A binder for this site on the toxin HicA, from an Actinomycetes bacterium, has to satisfy two kinds of chemistry at once. The helices there present aromatic and aliphatic side chains, which favor being covered, beside acidic ones, which are costly to bury without a polar partner. The binder here is a nanobody, and both chains are numbered sequentially, with no antibody numbering scheme. All structures and binding effects below are model predictions, and none is an experimental finding.

The target sequence is: MKKIEKSLRNLRNNPENAQFAELLAVCVYFFGKPHRHGGSHIVFRTGLLEDPRIVIQARGKSAMGYQVRQLLMLIDKMERDSSHD

The starting nanobody is: QVQLVETGGGLVQAGGSLRLSCAASGRAAYRNVMAWFRQAPGTEREFVALIYKDGDTAYADSVKGRFVISRDNDKNMAYLQMNSLKSEDTAIYYCGAGFALVGLDIERLMKRLYWGQGTQVTVSS

The predicted pose of the binder on its target:
């Protein structure tokens, strides 16, 4: 099983207690290397018109739950758009 | 509207090189995988190479060591450098863009790709 598959499942199963390292890894997997604009925020360009950026920030070792939920909603949107059935 | 455009095909002698380019726009531009497939007359479309947005790659065994896939995420471009070309490489080369969540499954990916119109590569001996 690919490590990213496990990380994505972990984020989906428990977004409120997710590790920042896993959130970051999943973002890099989907969006590539981040664009940093200074400060503590890490920014990814999504290529989506409605949601052009995702911003994440660590709280210690933890991810912020709302950022995890934002990522998961974006991934679900991308899945729906990729279905041609 | 065409979302993937291939360029760089042509006629080349065996042992030569070509570089294919693929420009993605629209929904294809935000897919996390860009890939090259090829189809020779009388055959099924076959996998050549793919690249994820994070830079990870995979190749068909028949092209390993000869072909190199790369991408420019800022320009939504993918490239296929084809070296040491053989007559067996003659085919229409198609660029695809798709979304891969869980493990690489080429057949499932093919069903979910946006496809370009293809570019002919002909390798003469």
């Amino acid at each position: 099983m690919k490590k990213i598959e496990k990380s994505l499942r972990n984020l989906r199963n428990n977004p409120e207690n997710a590790q920042f390292a896993e959130l970051l890894a999943v973002c890099v997997y989907f969006f590539g290397k981040p664009h940093r604009h200074g400060g503590s925020h890490i920014v990814f360009r999504t290529g989506l018109l409605e949601d052009p950026r995702i911003v994440i920030q660590a709280r210690g070792k933890s991810a912020m739950g709302y950022q995890v939920r934002q990522l998961l909603m974006l991934i679900d949107k991308m899945e729906r758009d990729s279905s041609h059935d | 509207q065409v979302q993937l455009v291939e360029t760089g095909g042509g006629l080349v002698q065996a042992g030569g090189s070509l570089r294919l380019s693929c420009a993605a726009s629209g929904r294809a531009a935000y897919r996390n995988v860009m890939a090259w497939f090829r189809q020779a007359p009388g055959t099924e479309r076959e996998f050549v190479a793919l690249i994820y947005k994070d830079g990870d790659t995979a190749y068909a065994d028949s092209v390993k060591g000869r072909f190199v896939i790369s991408r420019d995420n800022d320009k939504n471009m993918a490239y296929l450098q084809m070296n040491s070309l053989k007559s067996e490489d003659t085919a229409i080369y198609y660029c695809g863009a798709g979304f891969a969540l869980v493990g690489l499954d080429i057949e499932r990916l093919m069903k979910r790709l946006y496809w370009g119109q293809g570019t002919q590569v002909t390798v003469s001996s």

In the starting model, CDR1 reaches from the target's F30 to its G47–L48 loop and the helix carrying M78, D81 and S82. CDR2 lies against target residues V28 to F31, while CDR3 touches E5, Y29, F30, M78 and E79. The framework adds a salt bridge from binder D74 to target R45. Each step makes one or two substitutions in the nanobody and is compared with the incumbent, the best design so far.

The first step combines R27L in CDR1 with D54I in CDR2. Binder R27 forms a salt bridge with target D81, and binder D54 rests against target V28 and Y29. The predicted effect is neutral, so the starting design stays. The variant cannot be placed on the target with confidence, which leaves its contacts unknown. Leucine cannot form a salt bridge, but the individual effects of the two substitutions cannot be separated.

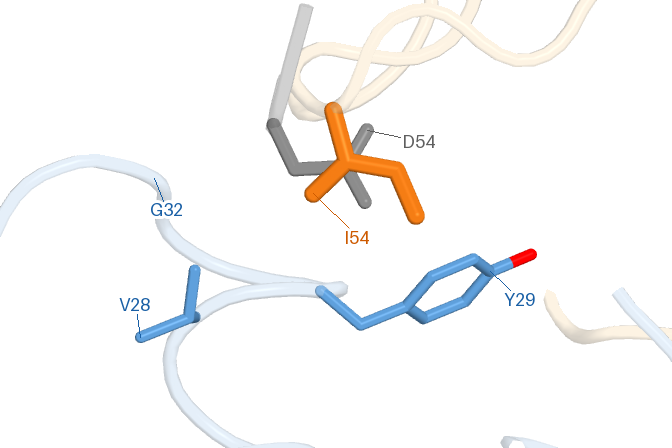
D54I is shown with target V28, Y29 and G32; in the close-ups, the old side chain is gray, the new one orange and the target's residues blue. Only one of the repeated predictions is pictured each time, with dashes for its possible hydrogen bonds; only those that persist from model to model count as bonds in the text.

R112H changes a CDR3 arginine that only grazes target E79 and S82. Again the predicted effect is negligible, and the incumbent stands. There is no reliable pose to inspect, though the result suggests that such a glancing contact contributes little.

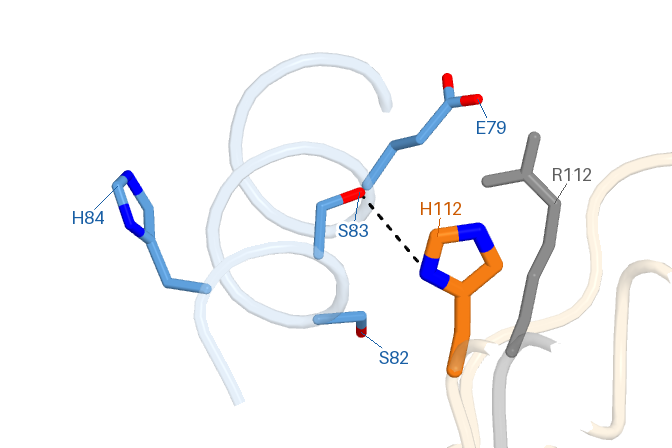
R112H is shown near target E79, S82, S83 and H84.

A58E puts a negative charge on a CDR2 position that has no stable contact with the target. Here the predicted effect is positive, and E58 is carried forward. The glutamate finds no lasting partner either, and binder F99 loses its packing against target E79. These contacts do not explain the gain.

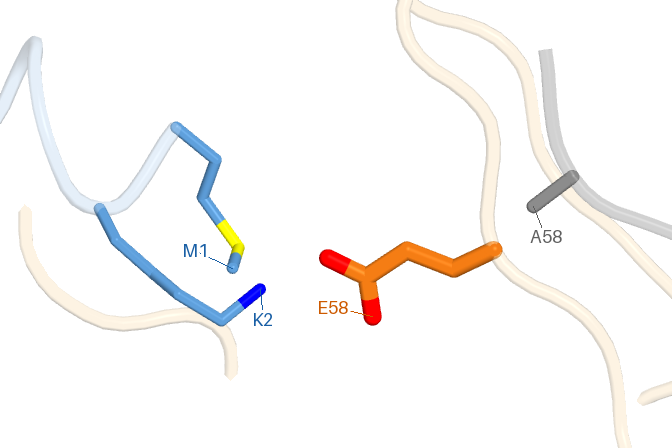
A58E is shown with target M1 and K2.

D54K reverses the charge of the CDR2 aspartate, which in this incumbent leans on target Y29. The predicted effect is negative, and D54 stays. Because the pose is uncertain, the loss cannot be traced to any particular contact of the longer, positive side chain.

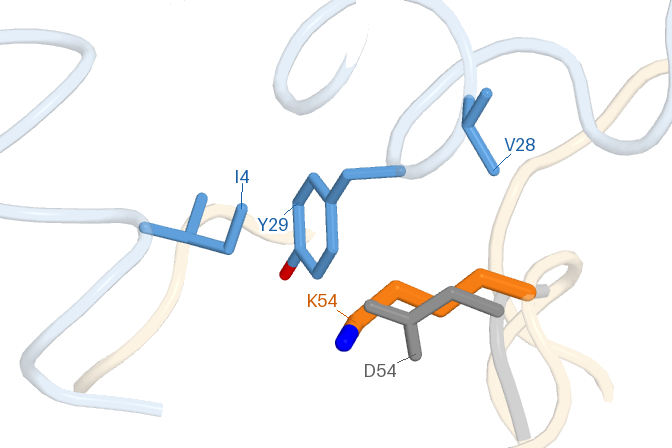
D54K is shown beside target I4, V28 and Y29.

Y114L replaces a CDR3 tyrosine that makes no consistent target contact. With a positive predicted effect, this variant becomes the incumbent. The leucine has no regular contact at this stage either, but CDR1 gains several: binder R27 hydrogen-bonds to the backbone of target D81, and binder Y30 packs against target L48 and M78. The benefit may therefore be indirect, arising from a shift in how the nanobody sits.

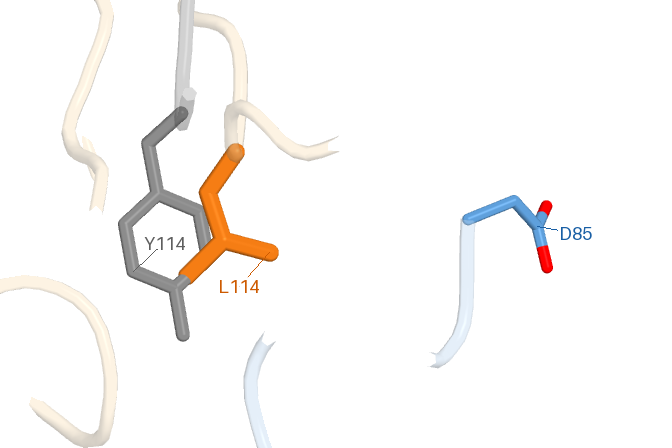
Y114L is shown near target D85.

D54L offers a hydrophobic side chain where the aspartate now touches both V28 and Y29 of the target. The predicted effect is strongly negative, and leucine is dropped. No dependable pose emerges to show why. Although a leucine looks like a natural partner for valine and tyrosine, matching hydrophobic groups is evidently not enough here.

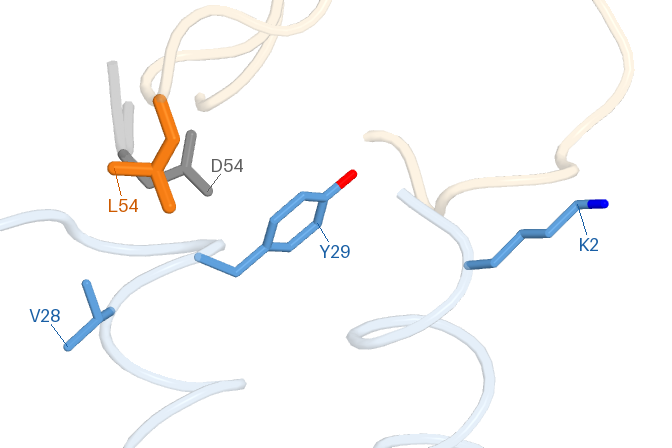
D54L is shown with target K2, V28 and Y29.

Y30L alters a CDR1 tyrosine that packs against target G47, L48 and M78 and hydrogen-bonds to target D81. This has a large negative predicted effect, and the incumbent holds. Leucine keeps the contacts with G47 and L48 but loses M78 and the hydrogen bond. It probably lacks both the reach and the polar tip needed to join the target's loop to the neighboring helix.

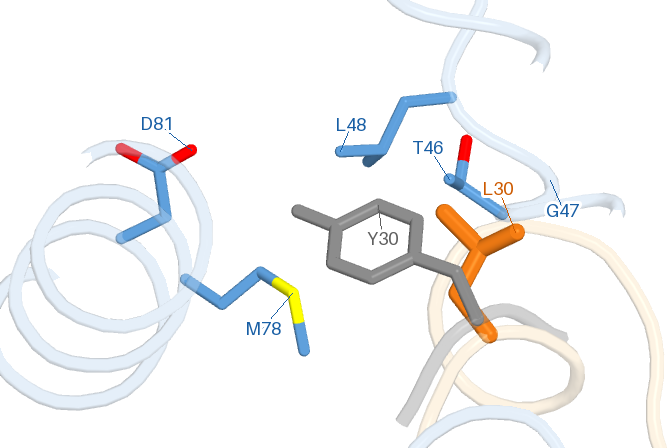
Y30L is shown among target T46, G47, L48, M78 and D81.

N32G removes the side chain of a CDR1 asparagine that lies against target F30. The predicted effect is sharply negative, so the asparagine remains. The model gives no trustworthy placement, but glycine could leave a gap beside the aromatic ring and make the loop more flexible.

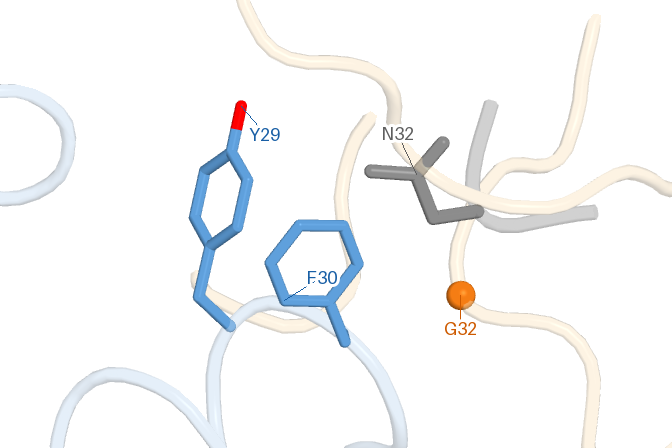
N32G is shown next to target Y29 and F30.

N32R puts a long, charged side chain in place of the same asparagine on target F30. Its predicted effect is also strongly negative, and it is discarded. The pose is again unresolved. Taken with the glycine result, this suggests a position that needs a side chain of modest size, although two variants cannot separate size from polarity or loop shape.

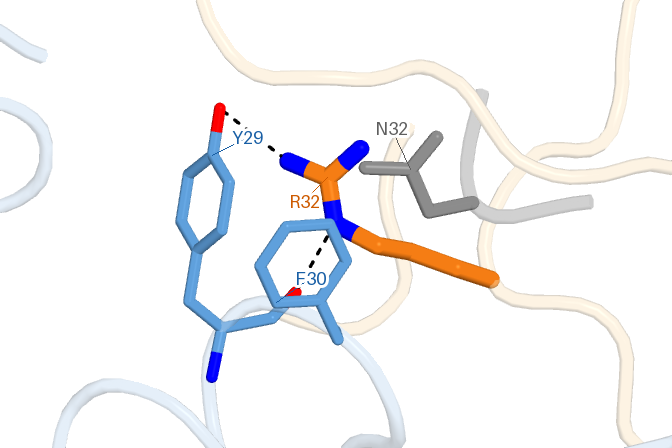
N32R is shown next to target Y29 and F30.

L101F enlarges a CDR3 leucine that sits against target F30 and E79. The incumbent is retained, as the predicted effect is heavily negative. Phenylalanine keeps both contacts and adds target I75 and M78, while binder K53 picks up target G32. However, binder Y30 loses L48 and M78, and binder R27 loses its bond to the D81 backbone. The larger ring may displace CDR1, so that its own extra contacts come at a greater cost elsewhere.

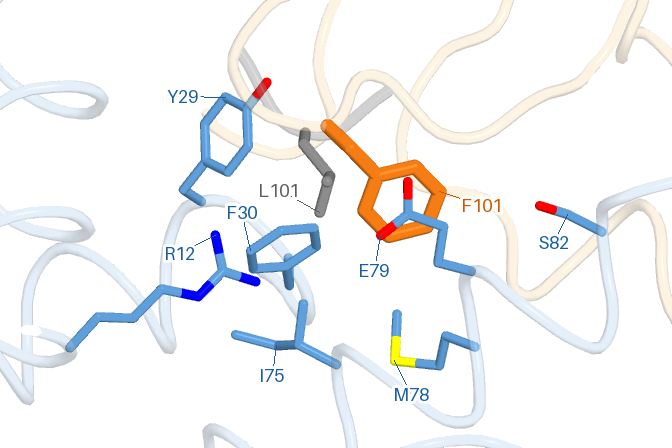
L101F is shown with target residues including F30, I75, M78 and E79.

R31S shortens the CDR1 arginine that rests on target S82. The predicted effect is negative by a wide margin, and R31 stays. Serine makes no sustained target contact, and the neighboring binder Y30 loses both its packing on target M78 and its hydrogen bond to D81. The arginine likely helps hold this stretch of CDR1 against the helix.

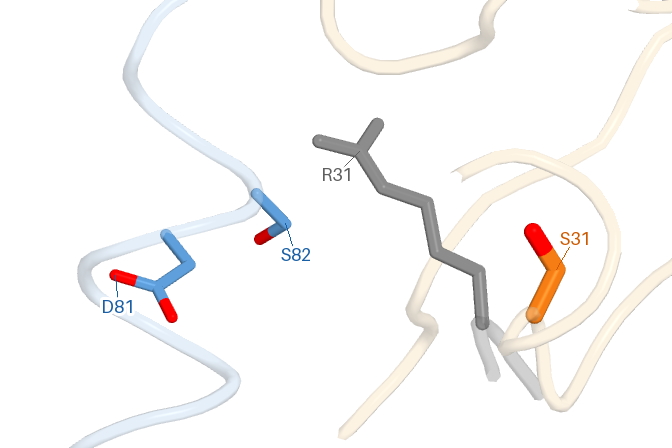
R31S is shown near target D81 and S82.

D54E keeps the negative charge and adds one methylene to the residue facing target V28 and Y29. Conservative as that is, the predicted effect is strongly negative, and the incumbent is unchanged. Glutamate touches the same two residues, so the contacts offer no explanation. Charge alone cannot be what suits aspartate to this design.

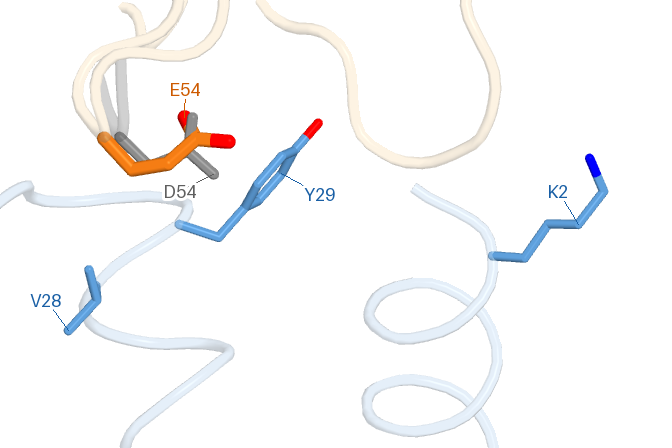
D54E is shown with target K2, V28 and Y29.

Y30F removes only the hydroxyl from the binder tyrosine that touches target G47, L48 and M78 and bonds to D81. A large negative predicted effect follows, and tyrosine is kept. This variant has no convincing pose. Since neither phenylalanine nor leucine can donate a side-chain hydrogen bond, both results point to the link with target D81 as important.

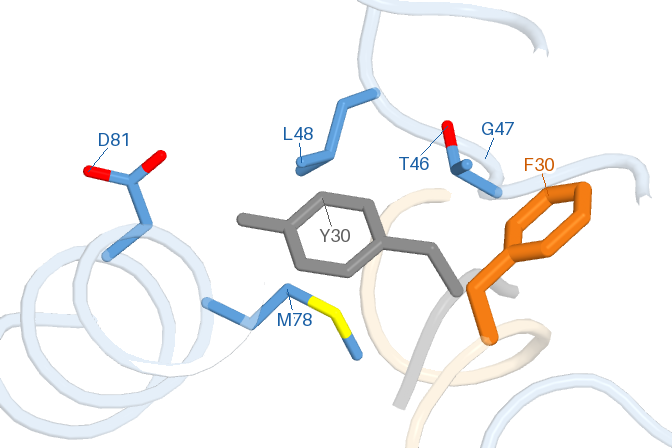
Binder Y30F is shown among target T46, G47, L48, M78 and D81.

The next step pairs D54K in CDR2 with V102P in CDR3. The aspartate touches target V28 and Y29, and the valine touches only target E5. Together they have a strongly positive predicted effect, and both enter the incumbent. Lysine keeps the V28 and Y29 contacts, while proline packs against target I4, E5, L8, Y29 and F30. Its compact ring may nestle between these two helices while stiffening CDR3. The earlier loss with D54K alone makes proline the more plausible source of the gain, but that was on a different incumbent, and V102P is never tested by itself.

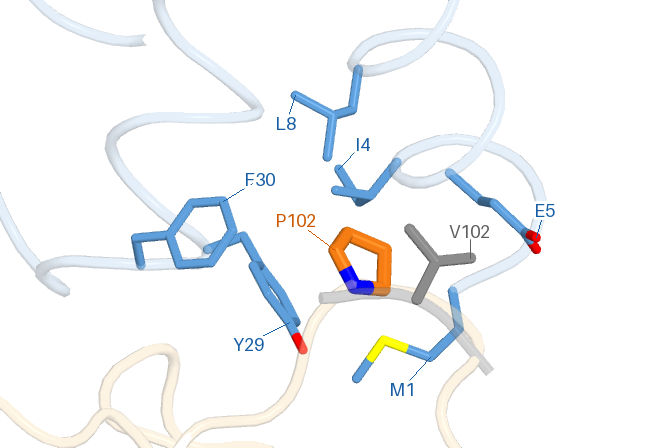
V102P is shown with target M1, I4, E5, L8, Y29 and F30.

F99L exchanges an aromatic CDR3 side chain, now against target F30, M78, E79 and S82, for an aliphatic one. The predicted effect is about neutral, so F99 stays. Leucine reaches the same four residues. Binder Y30 gains a hydrogen bond to the backbone of target S82, while binder K53 loses target F30 and binder L101 loses a backbone hydrogen bond to target Y29. Hydrophobic bulk seems to matter more here than aromaticity.

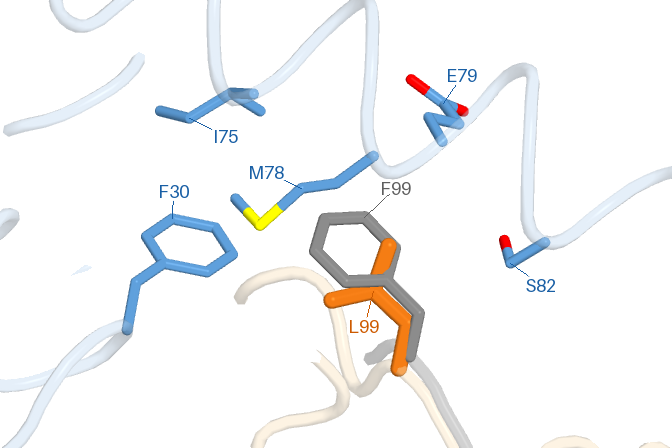
F99L is shown with target F30, I75, M78, E79 and S82.

K54I and A100I are made together. The CDR2 lysine lies on target V28 and Y29, and the CDR3 alanine hydrogen-bonds to Y29 through its backbone. For the pair, the predicted effect is strongly negative, and neither is adopted. Both isoleucines preserve those contacts, but three others disappear: binder K53 on target F30, the salt bridge from binder D74 to target R45, and the backbone bond from binder L101 to target Y29. Branching close to the backbone may disturb the fit, though the loss cannot be assigned to either substitution.

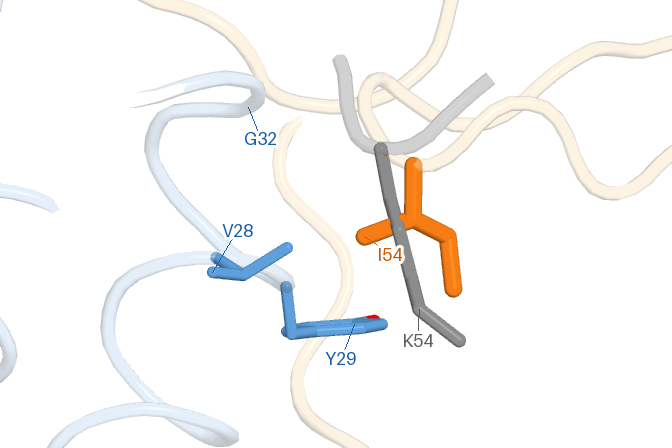
K54I is shown with target V28, Y29 and G32.

K54M swaps the lysine on target V28 and Y29 for an uncharged, similarly flexible chain. There is essentially no predicted effect, and lysine remains. Methionine keeps both contacts and adds target I4. In this background, the positive charge at position 54 appears dispensable.

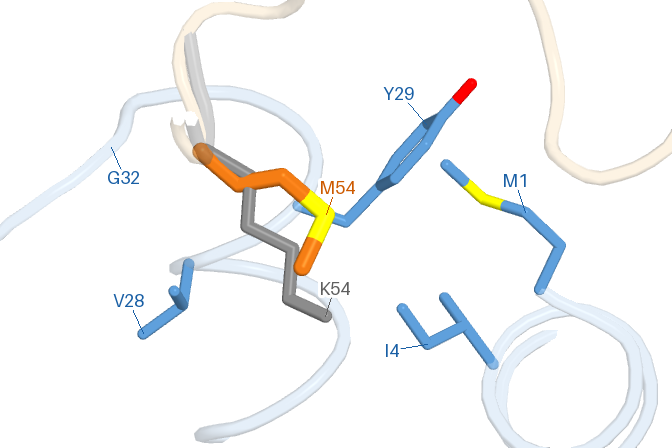
K54M is shown with target M1, I4, V28, Y29 and G32.

G103M adds a side chain to a CDR3 glycine that only brushes target E5. The predicted effect is negative, leaving the incumbent in place. Methionine packs on E5, but the adjacent binder P102 loses target F30. Glycine may allow a backbone shape that lets the proline seat fully.

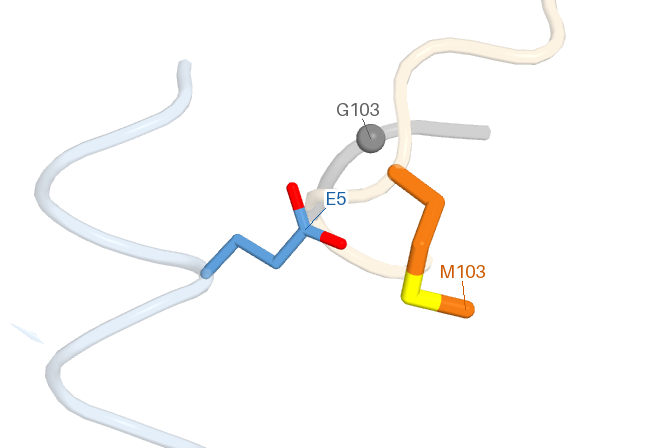
G103M is shown beside target E5.

The best design overall carries D54K, A58E, V102P and Y114L. Its predicted binding is far better than that of the start, and its interface is modelled with confidence. In that model, binder R27 and R31 both form salt bridges with target D85, and L114 packs against it too.

Its sequence is: QVQLVETGGGLVQAGGSLRLSCAASGRAAYRNVMAWFRQAPGTEREFVALIYKKGDTEYADSVKGRFVISRDNDKNMAYLQMNSLKSEDTAIYYCGAGFALPGLDIERLMKRLLWGQGTQVTVSS

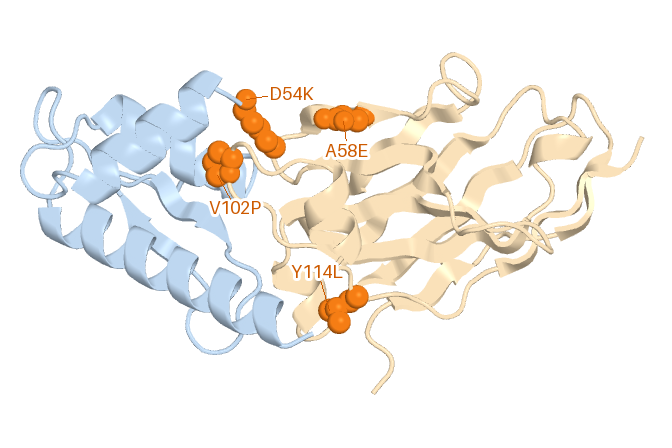
The whole final complex is shown with the target in pale blue, the binder in pale orange and the side chains that differ from the start as orange spheres.

The predictions favor a binder that closely covers target Y29 and F30 while holding CDR1 against the helix bearing M78, D81 and S82. In CDR1, that means tyrosine at 30 to pack and hydrogen-bond, arginine at 31 to reach the helix, and a modest asparagine at 32. In CDR3, they favor phenylalanine or leucine at 99, leucine at 101, proline at 102 (alongside lysine or methionine at 54) and glycine at 103. Position 54 depends on its background and follows no simple rule of charge or hydrophobicity. Glutamate at 58 and leucine at 114 are also favored, though neither gain comes with a stable contact of its own when introduced. The changes to avoid are removing the hydroxyl at 30, shortening 31, greatly resizing 32, combining isoleucines at 54 and 100, and adding bulk at 101 or 103, where new contacts come with the loss of existing ones.